# Side-chain changes in a minibinder against dynein light chain

The target was dynein light chain: MADEKSTPTQATIKSADMADEMQKVAIQTAIDALEKHEIEKDIAAYIKRDFDKRYGPTWHVVVGKSFGSFCTHESGHFVYFYLGSIAILLFKAG

The starting binder sequence was: GPAARNSIEVRGPPSVPQSVKDEIERRSYEIAERYPPDAPLLDVLEDMYDAAKRIVDEFVAREGLPDGWVNVFGHRDRSGRRHVQVIIEIREPQ

Here is the predicted structure of the unmutated complex.
């Protein structure tokens, strides 16, 4: 019964300009990505592909424990949140 | 135009004194509040990134802390209001 992989489910929104329902989708999509992938780039790609499919291009995703960023985003299409210690930046631009 | 909205947040582990976080926040807000509402979004973001990074690096060095990083995000909403979010984070000591 040992769980060799533990996927964090505690989400902390750091900053958002996004409809509440879309934020919920972002969090769940990120949880799904973490269940399937361990490499940060693969996690980011999973989330990006899902959001491009659901909401149209072009979404950008950064996943990491610590990173600087400088982004401008389309209004209503931005969320930056943590799942446990993993930071996820997701926004539409372009 | 409508008044700009600035949101500056300093985060770090409990081992970082609240007075340090408050001072970084205070100095960052002093800079952010100097820009008129019609200042170009990218110019403000660049200046805020540079200022926030300089401020957090100063404290990291003085306090013997591991590292800090800055995330800046911006947009103009439908009313033309400039929104700037600055998140300043201090790495957990090990």
């Amino acid at each position: 019964m040992a769980d060799e992989k533990s996927t964090p489910t505690q989400a902390t929104i750091k900053s958002a300009d996004m409809a509440d329902e879309m934020q919920k989708v972002a969090i769940q999509t990120a949880i799904d990505a973490l269940e399937k992938h361990e490499i940060e780039k693969d996690i980011a790609a999973y989330i990006k592909r899902d959001f491009d499919k659901r909401y149209g291009p072009t979404w950008h995703v950064v996943v990491g424990k610590s990173f600087g960023s400088f982004c401008t985003h389309e209004s209503g299409h931005f969320v930056y949140f943590y799942l446990g210690s993993i930071a996820i930046l997701l926004f539409k631009a372009g | 135009g409508p008044a700009a909205r600035n949101s500056i947040e300093v985060r770090g582990p409990p081992s970082v004194p609240q007075s340090v976080k408050d001072e970084i926040e205070r100095r960052s807000y002093e800079i952010a509040e100097r820009y008129p509402p019609d200042a170009p979004l990218l110019d403000v973001l660049e200046d805020m990134y540079d200022a926030a990074k300089r401020i957090v690096d100063e404290f990291v060095a003085r306090e013997g802390l591991p590292d800090g990083w800055v995330n800046v995000f911006g947009h103009r909403d439908r009313s033309g209001r400039r929104h700037v979010q600055v998140i300043i984070e201090i790495r957990e000591p090990q």

All structures and binding effects described here were predicted by computation, and none was measured.

## Gly74Tyr+His75Asn

Predicted affinity decreased with Gly74Tyr+His75Asn. In the binder's second strand, Gly74 had formed backbone hydrogen bonds with target Cys71 and His73, while His75 had hydrogen-bonded to target Asp17 and His73. The new design could not be placed reliably. Tyrosine may have crowded the paired strands, or asparagine may have fallen short of histidine's partners.

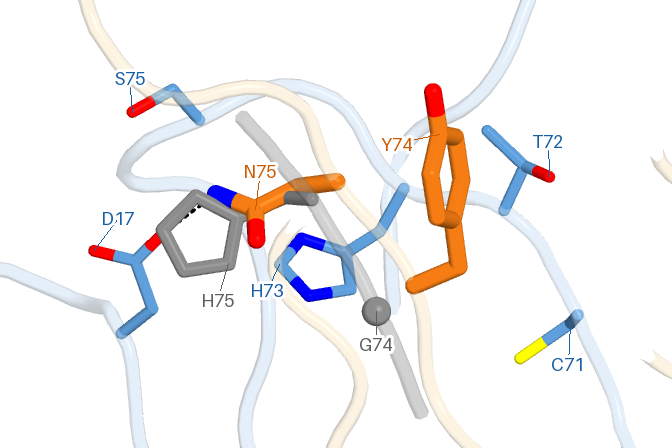
Gly74Tyr+His75Asn, with old side chains in gray, new ones in orange and target Asp17, Cys71, Thr72, His73 and Ser75 in blue. Here and below, any dashes link polar atoms that lie close in one sampled model; a bond that most other predictions lack is treated as absent in the text.

## Val70Ser

Val70Ser left predicted binding about the same and was not kept. Either residue made a backbone hydrogen bond from the second strand to target Ser69, an interaction that needs no particular side chain. Binder Val72 lost its contact with target Phe70 at no apparent cost.

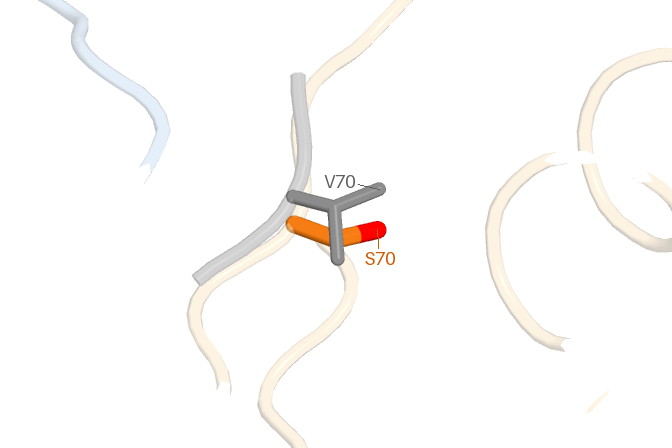
Val70Ser, with no target residue near enough to show.

## Glu9Lys+Leu45Phe

Glu9Lys+Leu45Phe was predicted to bind worse than the parent sequence. Glu9, in the binder's first strand, had only grazed target Lys14, whereas Leu45, in its second helix, had rested against target Phe70. No dependable complex emerged. The larger ring may have fitted poorly, but its effect was not isolated.

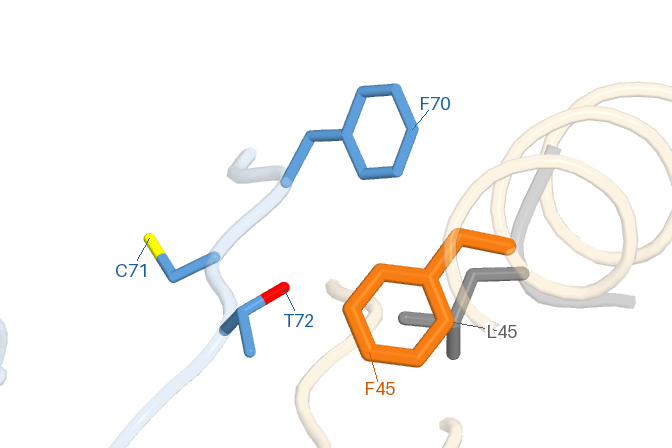
Leu45Phe beside target Phe70, Cys71 and Thr72.

## Asn71Leu+Phe73Leu

Asn71Leu+Phe73Leu came out behind in the prediction, with its placement uncertain. In the binder's second strand, Asn71 had hydrogen-bonded to target Ser69, Tyr80 and the Phe67 backbone, and Phe73 had nestled against target Phe78, Tyr80 and Leu89. Leucine offers neither a polar amide nor an aromatic face, so either loss could have mattered.

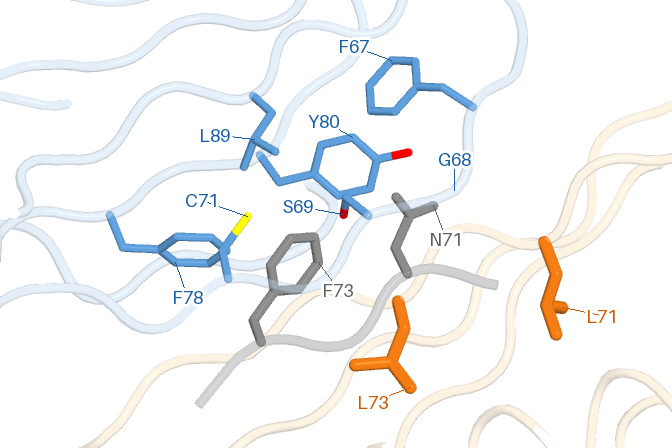
Asn71Leu+Phe73Leu overlaid on the parent's pose, near target Phe67, Ser69, Phe78, Tyr80 and Leu89.

## Leu41Lys+His75Lys

Predicted affinity increased greatly with Leu41Lys+His75Lys, and this design became the parent sequence. Lys41, in the binder's second helix, touched target Thr72 as leucine had. Binder Lys75 still lay against target Asp17, His73 and Ser75, but replaced histidine's hydrogen bonds with a salt bridge to Asp17.

Binder Leu45 and Tyr49 also gained contacts with target Cys71 and Gly68, respectively. Binder Arg11, previously close to the positive charge of target Lys14, now hydrogen-bonded to its backbone. Better charge pairing plausibly helped, though this design could not separate the two changes.

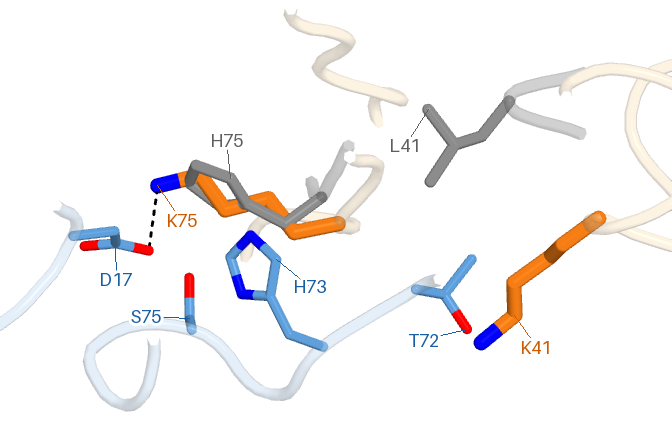
Leu41Lys+His75Lys with target Asp17, Thr72, His73 and Ser75.

## Asn71Val

Asn71Val was predicted to diminish binding sharply. The asparagine had touched target Gly68 and hydrogen-bonded to target Phe67, Ser69 and Tyr80, and without it no convincing bound arrangement was found. Valine suits strands but cannot make side-chain hydrogen bonds, suggesting that this polar network anchored the binder.

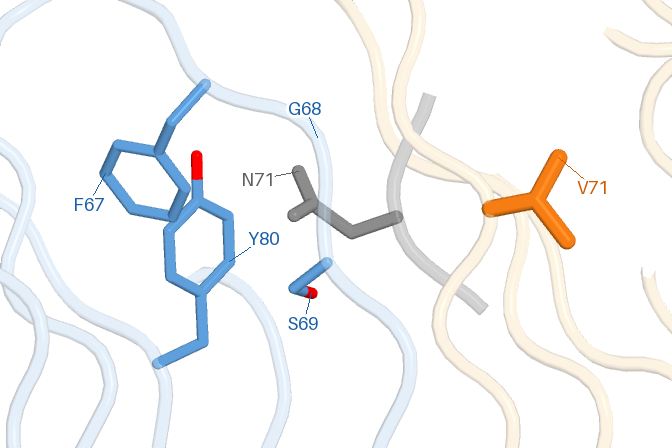
Asn71Val among target Phe67, Gly68, Ser69 and Tyr80.

## Glu46Arg

Glu46Arg came out far ahead in the prediction and was carried forward. Both side chains reached from the second helix to target Phe70. Arginine's positive charge may have suited the electron-rich face of that ring better than a carboxylate did. Elsewhere, binder Asn71 gained a hydrogen bond to the target's Ser69 backbone, and binder Glu89 exchanged its salt bridge with target Lys14 for packing and hydrogen bonding with target Tyr80.

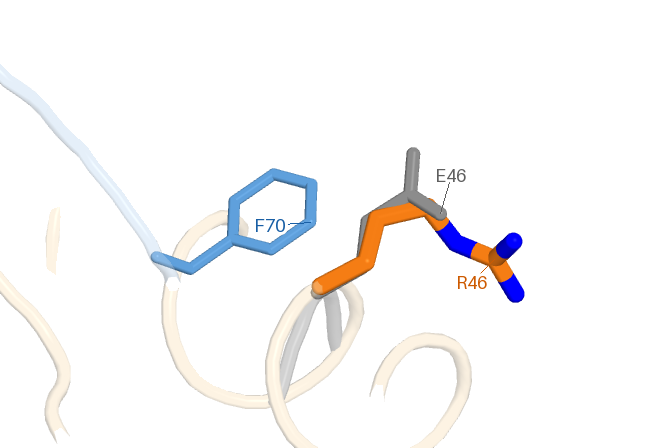
Glu46Arg next to target Phe70.

## Gln85Lys

Predicted affinity held steady with Gln85Lys, so the parent sequence stayed. This third-strand position retained its hydrogen bond to target Ser15 and added another to the backbone of target Ala16. The extra bond may merely have replaced one with water.

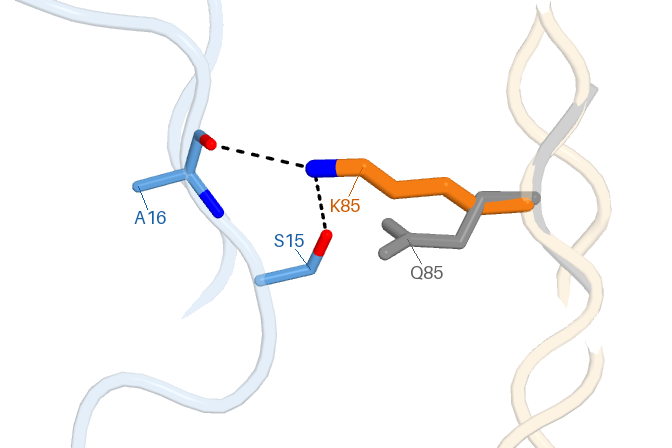
Gln85Lys near target Ser15 and Ala16.

## Lys41Leu

The reversion Lys41Leu was predicted to bind far worse. Contact with target Thr72 persisted, but binder Leu42 and Leu45 lost target Cys71, and binder Tyr49 lost target Gly68. Binder Arg11 again approached the like charge of target Lys14. In this parent sequence, lysine seemed to help indirectly, perhaps through the seating of the helix.

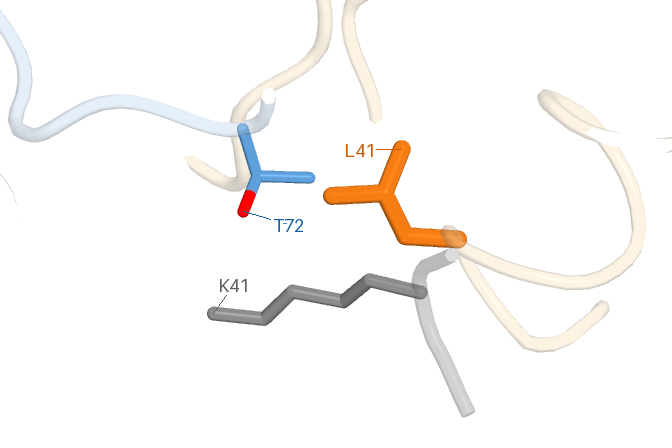
Lys41Leu beside target Thr72.

## Gly1Ser

With Gly1Ser, predicted affinity decreased steeply. Neither residue at the binder's amino terminus made lasting contact with the target. The second helix lost packing against target Cys71 and Gly68, but the contacts did not explain how the change caused this.

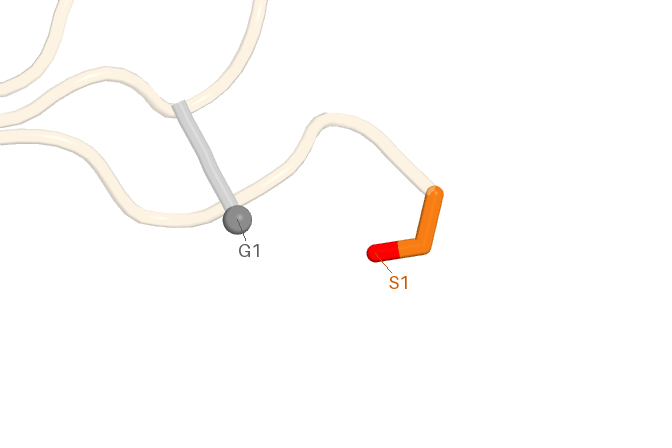
Gly1Ser, with the old binder overlaid on the new pose and no target residue nearby.

## Lys41Leu+Gln85Lys

Lys41Leu+Gln85Lys fell far behind the parent sequence in the prediction. Binder Lys85 again bonded to target Ser15 and Ala16, and binder Leu41 still touched target Thr72, while the helix lost its contacts with target Cys71 and Gly68. Given the single changes, Lys41Leu was the likely cause.

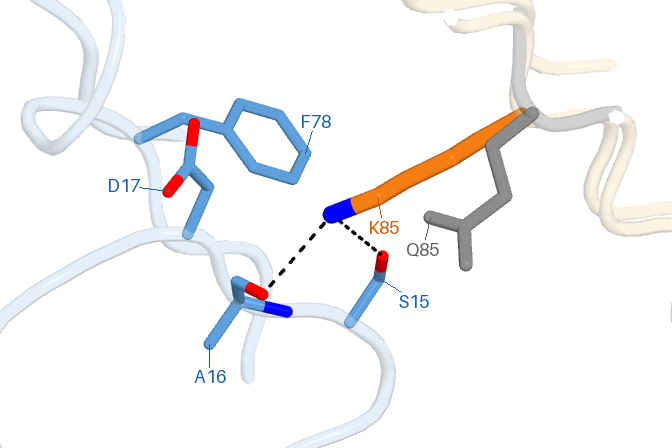
Gln85Lys with target Ser15, Ala16, Asp17 and Phe78.

## Ala3Ser

Ala3Ser was predicted to diminish binding greatly. This loop position had no stable target partner before or after, leaving the cause unclear. Farther off, binder Leu42 and Leu45 parted from target Cys71, binder Tyr49 left target Phe70, and binder Arg11 neared the positive charge of target Lys14.

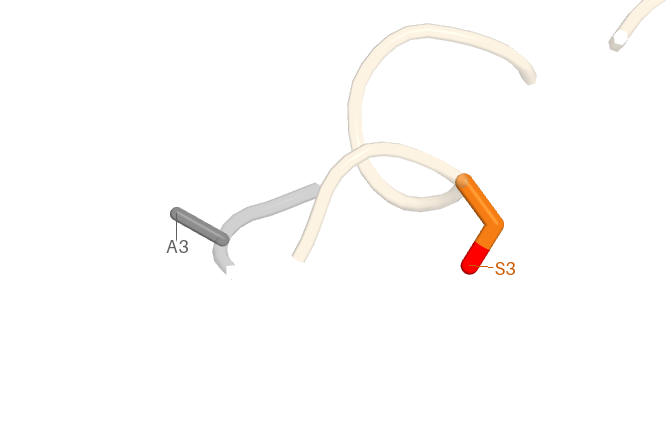
Ala3Ser, with the old binder superimposed on the new pose and no target residue in range.

## Glu89Asp

Glu89Asp made little difference to predicted binding and was not adopted. In the third strand, glutamate had touched and hydrogen-bonded to target Tyr80 and Tyr82. The shorter aspartate kept the Tyr80 bond and formed a salt bridge with target Lys14, while binder Trp69 bonded to Tyr82. These exchanges apparently balanced out.

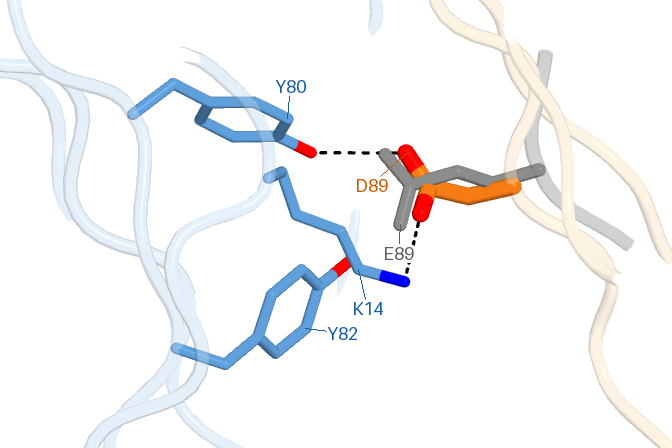
Glu89Asp among target Lys14, Tyr80 and Tyr82.

## Arg46Tyr

The Arg46Tyr design was predicted to bind much worse. Tyrosine lay against target Phe70, just as arginine and glutamate had. Contact alone therefore did not explain the preference, which may have reflected arginine's positive charge.

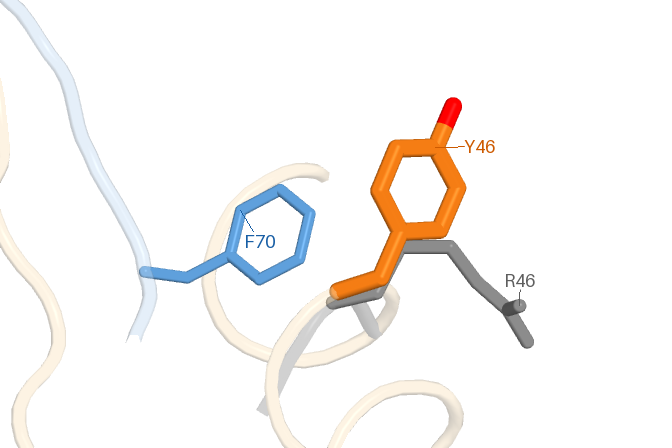
Arg46Tyr beside target Phe70.

## Ile90Lys

Ile90Lys was predicted to boost binding and joined the parent sequence. Neither side chain at this third-strand position engaged the target consistently, and binder Asn71 lost its hydrogen bond to target Tyr80. The contacts offered no explanation for the gain.

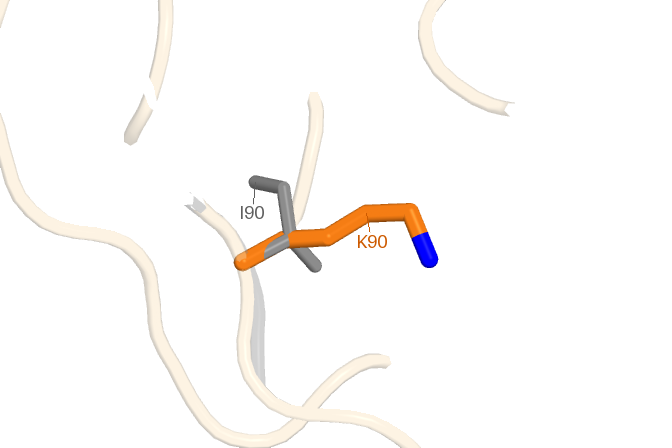
Ile90Lys, with no target residue close enough to draw.

## Lys41Leu in the Lys90 background

This time, Lys41Leu left predicted affinity essentially unchanged, and Lys41 was retained. Leucine still touched target Thr72, and the helix kept its packing. Binder Asn71 and Lys75 gained hydrogen bonds to target Tyr80 and Ser75, respectively. The value of Lys41 thus appeared to depend on the rest of the sequence.

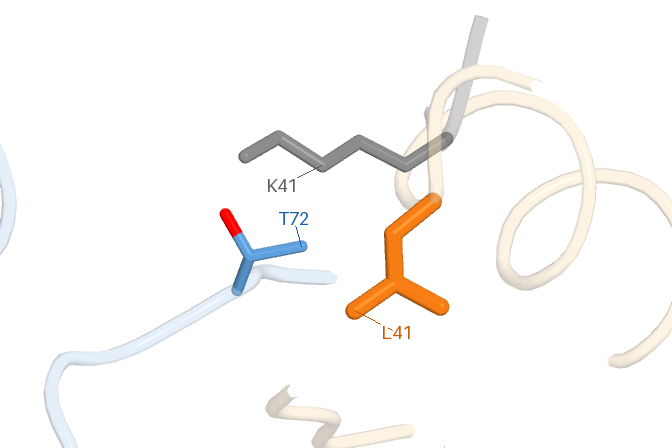
Lys41Leu next to target Thr72.

## Val70Leu

Val70Leu brought a large decrease in predicted affinity. The backbone bond to target Ser69 survived, but neighboring binder Asn71 lost its contact with target Gly68 and its bond to the Ser69 backbone, while regaining target Tyr80. Binder Glu89 also lost packing against target Tyr82. Since serine had been tolerated earlier, leucine's bulk may have disturbed the strand.

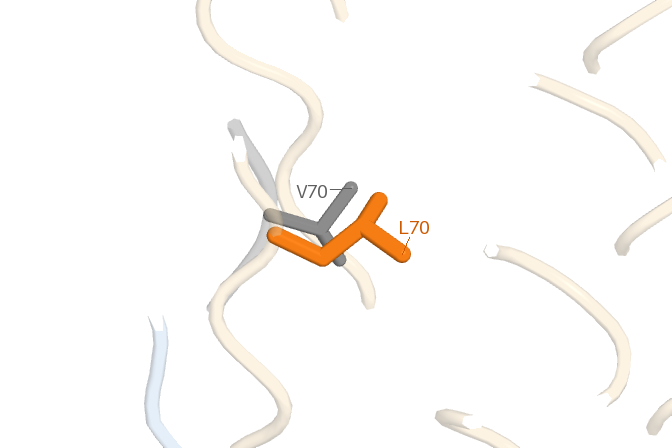
Val70Leu, with no target residue within drawing distance.

## Leu42Met+Leu45Pro

Leu42Met+Leu45Pro came out far behind in the prediction. Both leucines had pressed against target Phe70 and Cys71. Methionine preserved those contacts and added target Thr72, whereas proline only brushed Thr72. Proline also tends to break helices, making it the likelier cause, though it was not tested alone.

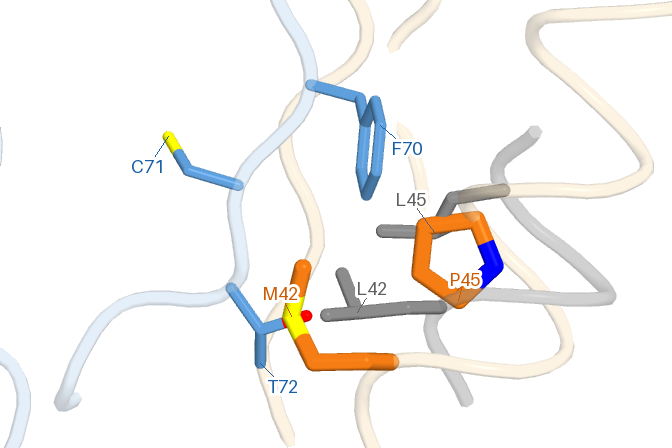
Leu42Met+Leu45Pro with target Phe70, Cys71 and Thr72.

## Val72Met+Glu89Asp

Val72Met+Glu89Asp was predicted to bind far worse and yielded no trustworthy complex. Binder Val72 had paired with the backbone of target Ser69 and Cys71 and touched target Phe70, while binder Glu89 had engaged target Tyr80 and Tyr82. Glu89Asp had been neutral in an earlier parent sequence, so suspicion fell on methionine, perhaps too long for this site.

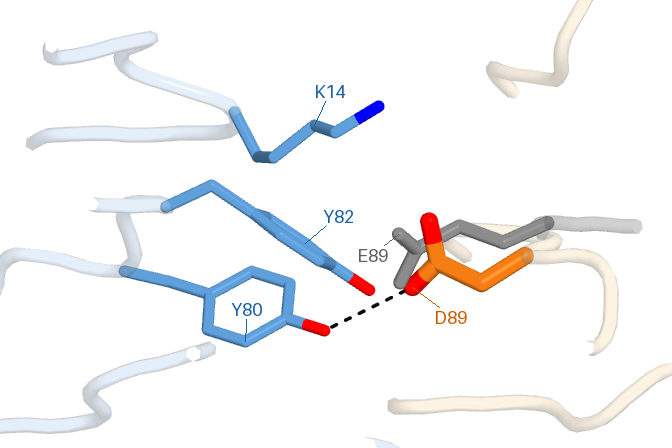
Glu89Asp near target Lys14, Tyr80 and Tyr82.

## The final design and what the predictions favored

The best design carried Leu41Lys+Glu46Arg+His75Lys+Ile90Lys. It was predicted to bind far better than the starting binder, with a confidently modelled interface.

Its sequence was: GPAARNSIEVRGPPSVPQSVKDEIERRSYEIAERYPPDAPKLDVLRDMYDAAKRIVDEFVAREGLPDGWVNVFGKRDRSGRRHVQVIIEKREPQ

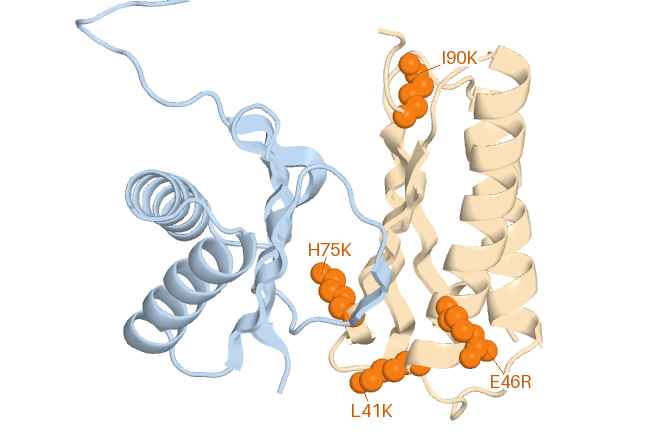
The final complex, with the target in pale blue, the binder in pale orange and the changed side chains as orange spheres.

The predictions favored a binder strand whose residues 70, 72 and 74 paired with the backbone of target Ser69, Cys71 and His73. Compact residues appeared to suit these positions, namely valine at 70 and 72 and glycine at 74. Between them, binder Asn71 supplied hydrogen bonds to target Phe67 and Ser69, and binder Phe73 set an aromatic ring against target Phe78, Tyr80 and Leu89. At the strand's end, Lys75 complemented target Asp17.

Around target Phe70 and Cys71, the preferred binder helix presented hydrophobic Leu42 and Leu45, aromatic Tyr49 and positively charged Arg46. Either acidic residue served at binder position 89, near target Tyr80. Lysine was favored at binder position 90 without direct contact, and at 41 only before Lys90 was present.

The predictions argued against hydrophobic replacements for binder Asn71, leucine at 70, and glutamate or tyrosine at 46. Paired changes also cast doubt on larger residues at 72 and 74, leucine at 73, and proline or phenylalanine at 45. Serine at binder position 1 or 3 was strongly disfavored, so even residues outside the modelled interface could not be assumed free to vary.